# Antibody variants against an AlpA family phage regulatory protein

The target is an AlpA family phage regulatory protein from Phyllobacteriaceae: MQLKHNPPAAGNSNLAAPQSQSTTFLQARQVRDRYNVSDMTIWRWLREQDFPQPVYIGRLRFWRLSDIEEWEARQASKGAA

The starting antibody Fv, with each chain numbered sequentially, is: VH: QVQLQESGPGLVKPSETLSLTCTVSGFSLTNSMIHWVRQAPGKGLEWLGVINLEEDTHYNTPFTSRLTISVDTSKNQFSLKLSSVTAADTAVYYCARLSLKEYIHWGQGTLVTVSS VL: EIVLTQSPDFQSVTPKEKVTITCRASQSVGKLLHWYQQKPDQSPKLLIKHASTLVSGIPSRFSGSGSGTDFTLTINSLEAEDAATYYCQQGGSDVLTFGQGTKLEIK

Structure prediction before any mutation:
């Protein structure tokens, strides 16, 4: 299984903290922008591709960046040729 | 128990805006997308668009200039507005909930007639 | 846009016979193809999800098959209550589309 879109670079503007042990969360818009997909696609991935479950704070969805990166690594190993 | 109920005026004049609400209960809004689908009398099903609780919307291409779907979480209501209507917009309008397991729950539908 | 073309548009059938309805997608939707039944003045009712998975509560005489672009809904031993219009619907893209419908009537 392969992704239809390349992810956008995380934190492509003013991302800081490669030097700290911090937990980075992405909001749903950042996840959509990372892969250049609609929310319809994220929902399909949650159902079919073992995409990480979000943490909900109120109505907003947040994903740990580390969970996203683990999923990306799993997808790369499935599709490696 | 999952319930969706559409409501709004049954008659709308040409060139005006059709406004509908879908009142929902019995499920978590955070695990749902709300779709709007319509069906002209004697015709097939036509998907209009979708919204999630974060107000991320996606519309069927012919409707992008006329359609607005929104949510009011304080009222558990989703709304549809379709501007500049003509007789071609006469239809039964459905809201429907799609869960992550691909179970879909439909409202009963509400007929909207566009007539002078 | 993924266009779904059903065949036939209309079929008059005798009870207890086998009925086959096809749905062809203009591009691949994998297994993301669903079947609905709609009776007059009612909301559509989901029968089959993901091409072949029978929804709980739907009689076992209904089955679905296919993947990619070619899909089939089968009713083994048609019952009078199965007179309805049937629609396929794809969820393989961000714009959902329905087939034009297949109306079944009882002879």
């Amino acid at each position: 299984m392969q992704l239809k879109h390349n992810p956008p670079a995380a934190g492509n503007s003013n991302l800081a903290a490669p030097q700290s042990q911090s937990t980075t969360f992405l909001q749903a818009r950042q996840v959509r922008d990372r892969y250049n997909v609609s929310d319809m696609t994220i929902w399909r991935w949650l159902r079919e591709q073992d995409f990480p479950q979000p943490v909900y704070i109120g109505r907003l969805r947040f994903w740990r960046l580390s969970d996203i990166e683990e999923w990306e690594a799993r997808q790369a190993s499935k599709g490696a040729a | 128990q999952v319930q969706l109920q559409e409501s709004g005026p049954g008659l709308v004049k040409p060139s005006e805006t059709l406004s509908l609400t879908c009142t929902v209960s019995g499920f978590s809004l955070t695990n749902s997308m709300i779709h709007w689908v319509r069906q002209a009398p004697g015709k097939g099903l036509e998907w209009l668009g979708v919204i999630n609780l974060e107000e991320d919307t996606h519309y069927n291409t012919p409707f992008t200039s006329r359609l607005t779907i929104s949510v009011d979480t304080s009222k558990n209501q989703f709304s549809l507005k379709l501007s500049s209507v003509t007789a071609a917009d006469t239809a039964v309008y459905y809201c429907a909930r799609l869960s992550l397991k691909e179970y879909i729950h439909w409202g009963q539908g509400t007929l909207v007639t566009v007539s002078s | 846009e993924i266009v779904l073309t059903q065949s036939p548009d209309f079929q008059s059938v005798t009870p207890k016979e086998k009925v086959t309805i096809t749905c062809r997608a203009s591009q691949s939707v994998g297994k993301l193809l669903h079947w609905y039944q709609q009776k007059p003045d009612q909301s559509p009712k989901l029968l089959i999800k993901h091409a072949s998975t029978l929804v709980s509560g739907i009689p076992s005489r209904f089955s679905g098959s296919g993947s990619g672009t070619d899909f089939t809904l089968t009713i083994n031993s048609l019952e009078a209550e199965d007179a309805a219009t049937y629609y396929c619907q794809q969820g393989g893209s961000d714009v959902l589309t329905f087939g034009q419908g297949t109306k079944l009537e009882i002879k």

Every structure and binding effect described here is a prediction, and none has been measured.

Design 1. We begin with heavy E54Y/D56N. Heavy E54 lies against target L60 and R61, holding R61 through a salt bridge and a hydrogen bond to its backbone. Heavy D56 pairs with target R32, although it sits near the like charge of target D39. Together the edits are expected to reduce affinity, so the start remains the incumbent, our best design so far. The variant cannot be placed reliably, but removing acids that face arginines is a likely cost.

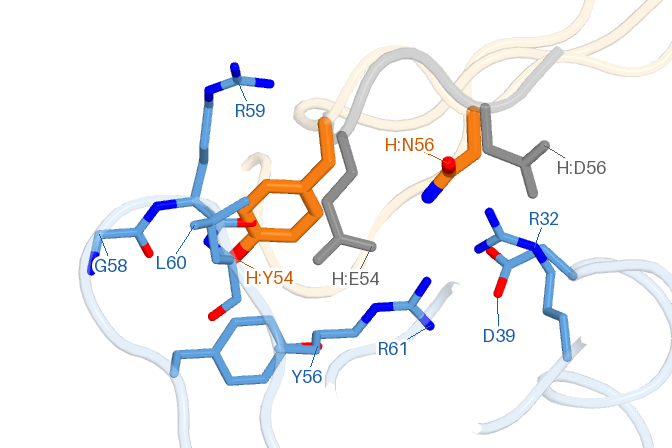
Heavy E54Y/D56N is laid onto the incumbent's pose near target R32, D39, L60 and R61, with old side chains gray, new ones orange and target residues blue. Here and below, any dashes link polar atoms that lie close in one sampled model; the description keeps to bonds found in a majority of the models.

Design 2. Heavy D56N now comes with light S93R. The aspartate pairs with target R32, and the serine's backbone hydrogen-bonds to target R44. Predicted affinity falls. With no dependable pose, we can only infer that losing the salt bridge, bringing a positive charge toward target R44, or both, is unfavorable.

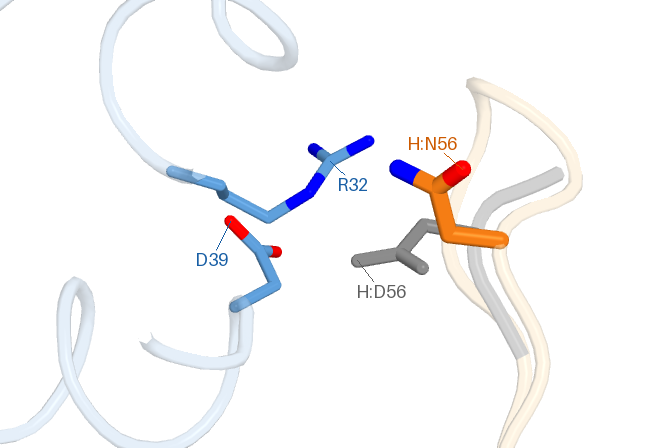
Heavy D56N is overlaid on the incumbent's pose beside target R32 and D39.

Design 3. Heavy L100R/E102A takes us to CDR-H3, where the leucine rests on target W43 and L46 and the glutamate forms a salt bridge with target R47. The expected effect is reduced affinity. The new contacts are uncertain, though the edits plausibly put charge on a hydrophobic patch while taking a partner from target R47.

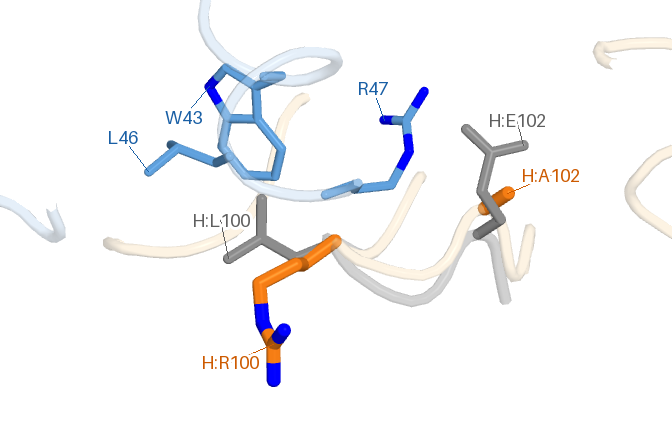
Heavy L100R/E102A is superimposed on the incumbent's pose with target W43, L46 and R47.

Design 4. In the same loop, heavy L98E replaces a leucine that only grazes target W43. This edit is expected to enhance affinity greatly, and the design becomes the incumbent. Heavy E98 takes over from heavy E102 as the salt-bridge partner of target R47. The backbones of heavy S99 and L100 also hydrogen-bond to that arginine, and heavy H58 settles against target M40. An underused hydrophobic position seems to have become an anchor that organizes the loop around a positive charge.

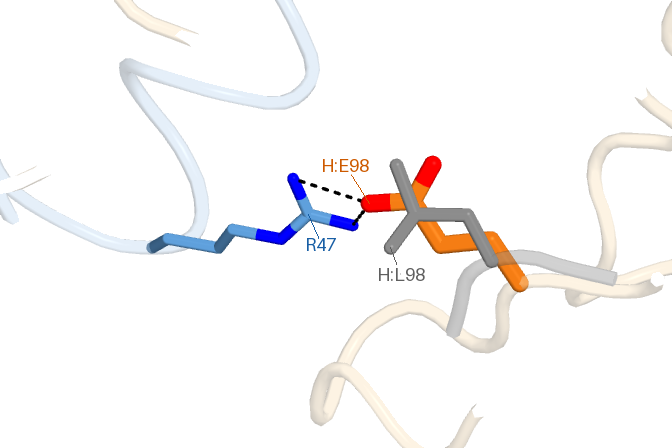
Heavy L98E is shown with target R47.

Design 5. Next we combine heavy H58L with light G92Y/D94Y. Heavy H58 touches target M40, and light G92 brushes target R44. Light D94 contacts target M40, hydrogen-bonds to target S38 and pairs with target R44. A large reduction in affinity is predicted, and no trustworthy pose emerges. Losing the aspartate's polar contacts or crowding CDR-L3 with tyrosines could be responsible.

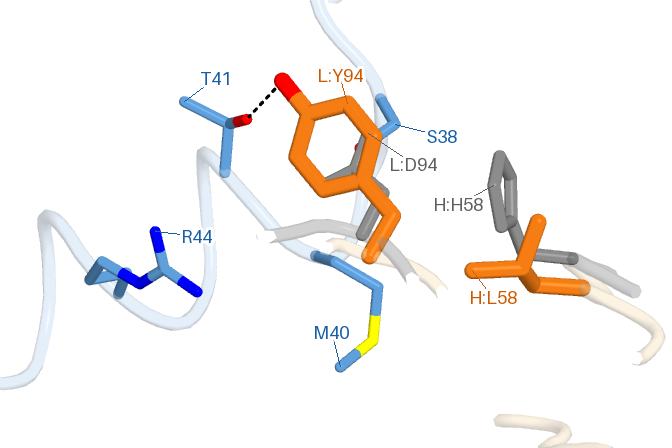
Light D94Y and heavy H58L appear with target S38, M40, T41 and R44.

Design 6. Heavy T30Y enlarges a CDR-H1 residue that leans on target Y56. Expected affinity stays about the same, and the edit is not kept. The tyrosine preserves that contact and adds a hydrogen bond to the backbone of target G58. Elsewhere, heavy E102 regains its salt bridge with target R47 but nears the like charge of target E48, which light L32 no longer contacts. Gains and losses may cancel.

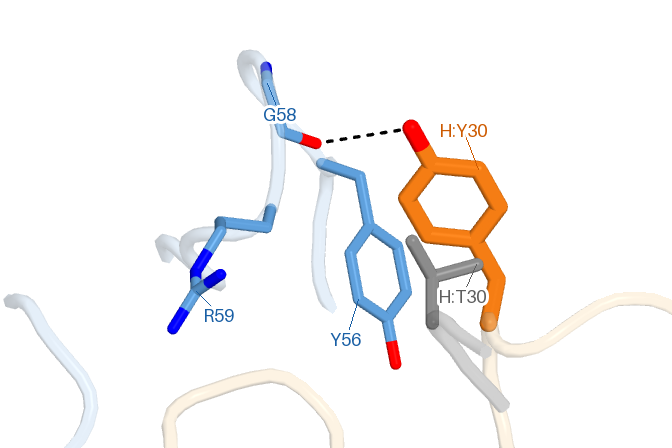
Heavy T30Y is drawn beside target Y56, G58 and R59.

Design 7. Consider heavy T30W/M33D with light L96M. Heavy T30 touches target Y56, heavy M33 lies across target D39, M40 and W43, and light L96 just reaches target M40. The combination is expected to reduce affinity sharply. Its binding geometry is unresolved. An acid beside target D39, in place of methionine's packing, is a reasonable suspect, but that edit is not tested alone.

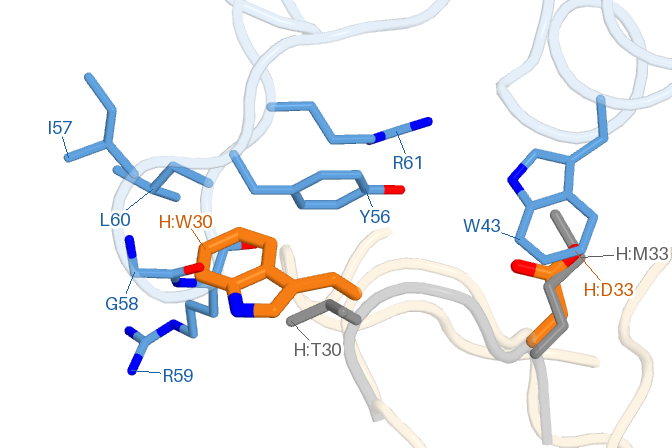
Heavy T30W/M33D is laid onto the incumbent's pose near target W43 and the stretch from Y56 to R61.

Design 8. Heavy M33L changes only the methionine that spans target D39, M40 and W43. Modelled affinity is reduced. Leucine keeps just the contact with target W43, and a new salt bridge from heavy E55 to target R59 does not compensate. Hydrophobicity alone appears insufficient here, perhaps because a branched side chain fits less well than a longer, flexible one.

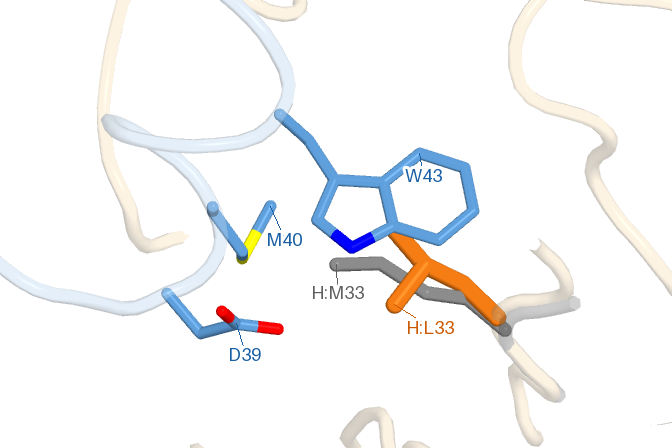
Heavy M33L is shown with target D39, M40 and W43.

Design 9. Heavy S99F joins light L32Y/S93F. Heavy S99 and light S93 hydrogen-bond through their backbones to target R47 and R44, respectively, while light L32 rests against target R44 and E48. The prediction is greatly reduced affinity, with no reliable placement. The added rings may crowd the loops around these arginines, though we cannot assign the loss to any one edit.

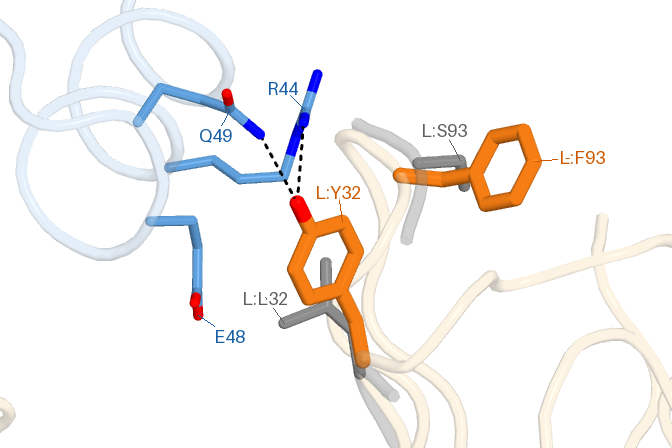
Light L32Y/S93F appears beside target R44, E48 and Q49.

Design 10. Now take heavy E102D with light H50K. The glutamate lies against target R47, and the histidine hydrogen-bonds to target E48. This pair is expected to enhance affinity, and both edits join heavy L98E in the incumbent. Light K50 makes a salt bridge with target E48, while the shorter heavy D102 largely withdraws from target R47. Giving the target's glutamate a fully charged partner is the likely benefit, although other contacts shift too.

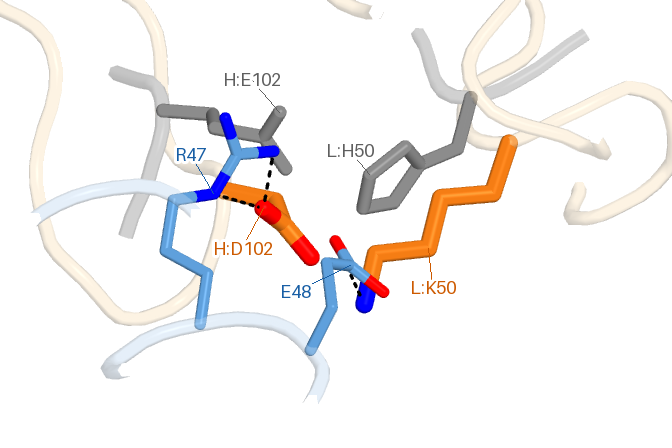
Light H50K and heavy E102D are drawn with target R47 and E48.

Design 11. Light L32Y/G91Q alters a leucine that contacts target E48 and a glycine that skims target R44. Affinity is predicted to drop. The tyrosine touches both target residues, and the glutamine's backbone hydrogen-bonds to target R44. However, heavy E98 loses its hydrogen bond to target W43, and heavy N31 lets go of target Y56. Local gains on the light chain may come at the expense of the heavy chain's fit.

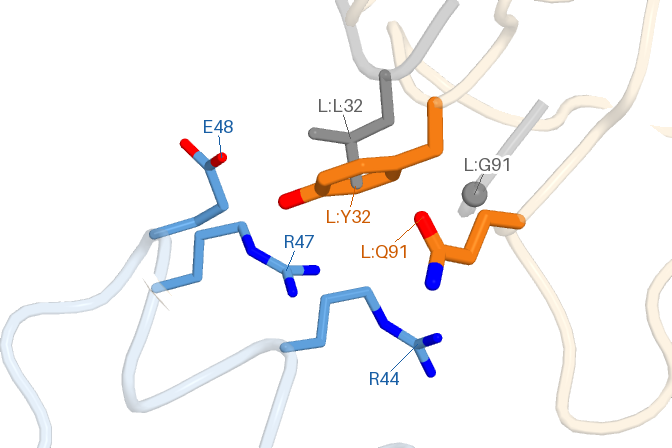
Light L32Y/G91Q is shown near target R44, R47 and E48.

Design 12. Heavy T30Y returns on the present incumbent, where the threonine still touches target Y56. Essentially no change in affinity is expected, so threonine stays. Tyrosine again keeps the contact and hydrogen-bonds to the backbone of target G58. That bond may be worth little more than the bonds to water it replaces.

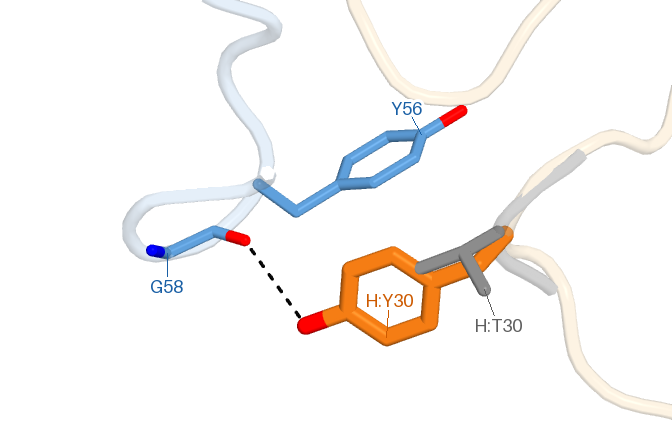
Heavy T30Y appears with target Y56 and G58.

Design 13. Light K50H puts histidine back in place of the lysine paired with target E48. The reversal is expected to reduce affinity, and lysine is retained. Histidine lies against target R47, and the salt bridge is gone. Because heavy D102 is unchanged, this comparison isolates light position 50 and supports the idea that its charge matters in design 10.

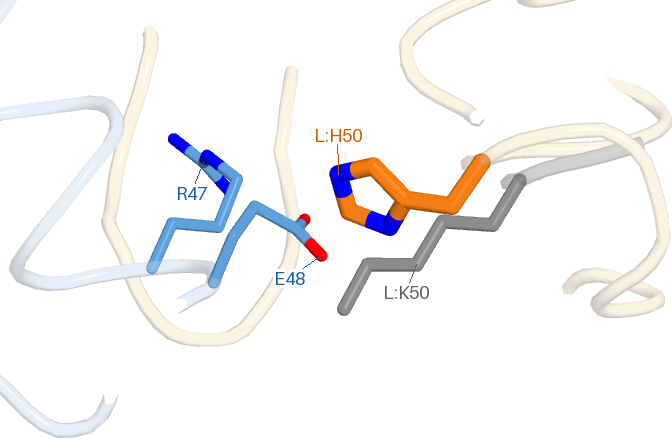
Light K50H is drawn beside target R47 and E48.

Design 14. Here heavy M33Q accompanies light G91T/L96Y. In the incumbent, heavy M33 rests on target W43, while light G91 and L96 make only glancing contact with target R44 and M40, respectively. Enhanced affinity is expected, and all three edits are carried forward. Heavy Q33 keeps the packing against target W43 and adds a hydrogen bond to it. Light T91 hydrogen-bonds to target R47 through both backbone and side chain, and light Y96 covers target M40 while also bonding to that arginine. Combining packing with well-placed polar groups probably helps, but the credit belongs to the set.

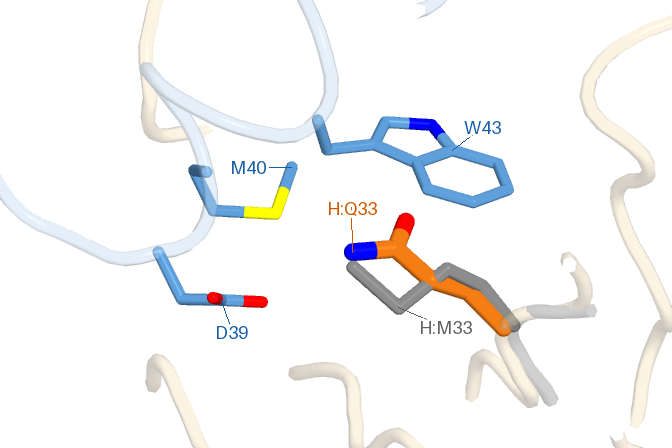
Heavy M33Q is shown with target D39, M40 and W43.

Design 15. We turn to heavy Q33V/S99L with light T91F. Heavy Q33 packs against and hydrogen-bonds to target W43, which heavy S99 scarcely reaches, and light T91 bonds to target R47. These edits are expected to reduce affinity. Valine still touches target W43 and leucine adds little, while phenylalanine lies against target R47 and keeps the backbone bond. The side-chain hydrogen bonds from heavy 33 and light 91 disappear, which suggests that packing does not replace them.

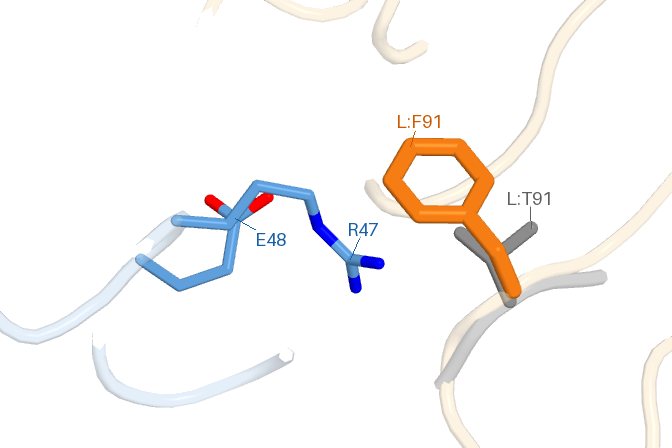
Light T91F appears beside target R47 and E48.

Design 16. Heavy S32F is paired with light D94V. The serine hardly contacts target W43, whereas the aspartate hydrogen-bonds to target S38 and T41, touches target M40 and pairs with target R44. The result is a reduction in predicted affinity. Heavy F32 remains peripheral, light V94 keeps only the contact with target M40, and light S93 loses its backbone bond to target R44. Dismantling this polar network is the likelier cause, although the edits are not separated.

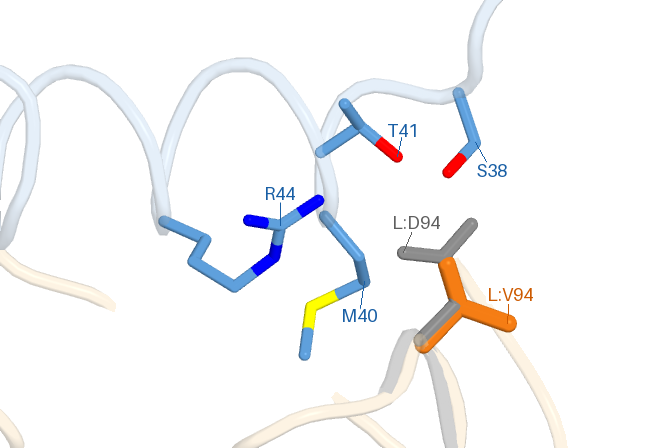
Light D94V is drawn with target S38, M40, T41 and R44.

Design 17. Heavy L100H replaces the leucine lying across target W43, L46 and R47. Affinity is expected to hold roughly level, and the incumbent stands. Histidine exchanges that packing for a hydrogen bond to target Q53, while heavy Q33 and E98 shift contacts from target W43 toward R47. The two arrangements seem to be of similar value.

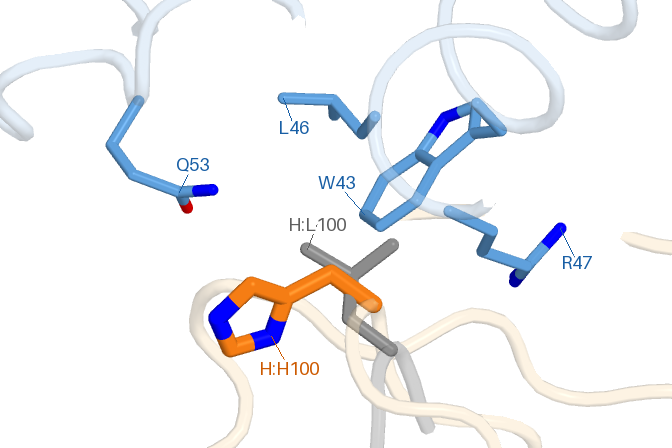
Heavy L100H is shown among target W43, L46, R47 and Q53.

The best design overall is design 14, which carries heavy M33Q/L98E/E102D and light H50K/G91T/L96Y. Its interface is modelled with confidence, and its edits together are expected to enhance affinity greatly over the start.

Its sequence is: VH: QVQLQESGPGLVKPSETLSLTCTVSGFSLTNSQIHWVRQAPGKGLEWLGVINLEEDTHYNTPFTSRLTISVDTSKNQFSLKLSSVTAADTAVYYCARESLKDYIHWGQGTLVTVSS VL: EIVLTQSPDFQSVTPKEKVTITCRASQSVGKLLHWYQQKPDQSPKLLIKKASTLVSGIPSRFSGSGSGTDFTLTINSLEAEDAATYYCQQTGSDVYTFGQGTKLEIK

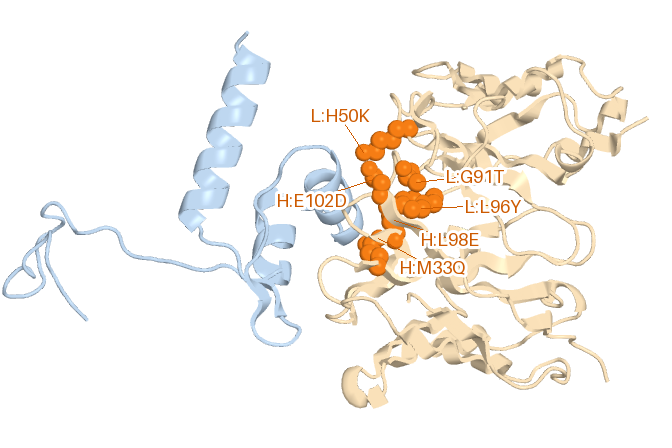
The whole final complex has the target in pale blue and the binder in pale orange, with side chains that differ from the start as orange spheres.

So what does this target want from a binder? The predictions favor complementary charges along the helix that presents target R44, R47 and E48. The clearest evidence is for glutamate at heavy 98, facing target R47, and lysine at light 50, facing target E48, since each is tested alone. Aspartate at light 94, by target S38, T41 and R44, also appears worth keeping, as do the acids at heavy 54 and 56, by target R61 and R32, though that evidence comes from combined edits.

Around target M40, W43 and R47, the predictions favor side chains that both fit and hydrogen-bond: glutamine at heavy 33, threonine at light 91 and tyrosine at light 96, taken as a group. There is more freedom at heavy 30, where threonine and tyrosine fare alike, and at heavy 100, which accepts leucine or histidine.

The predictions disfavor leucine at heavy 33, along with combinations that remove the acids facing the target's arginines, bring new arginines near them, or place bulky rings at light 32 and light 91 to 94. An added contact is not enough by itself, so judge each edit also by the charge pairs and hydrogen bonds it leaves intact.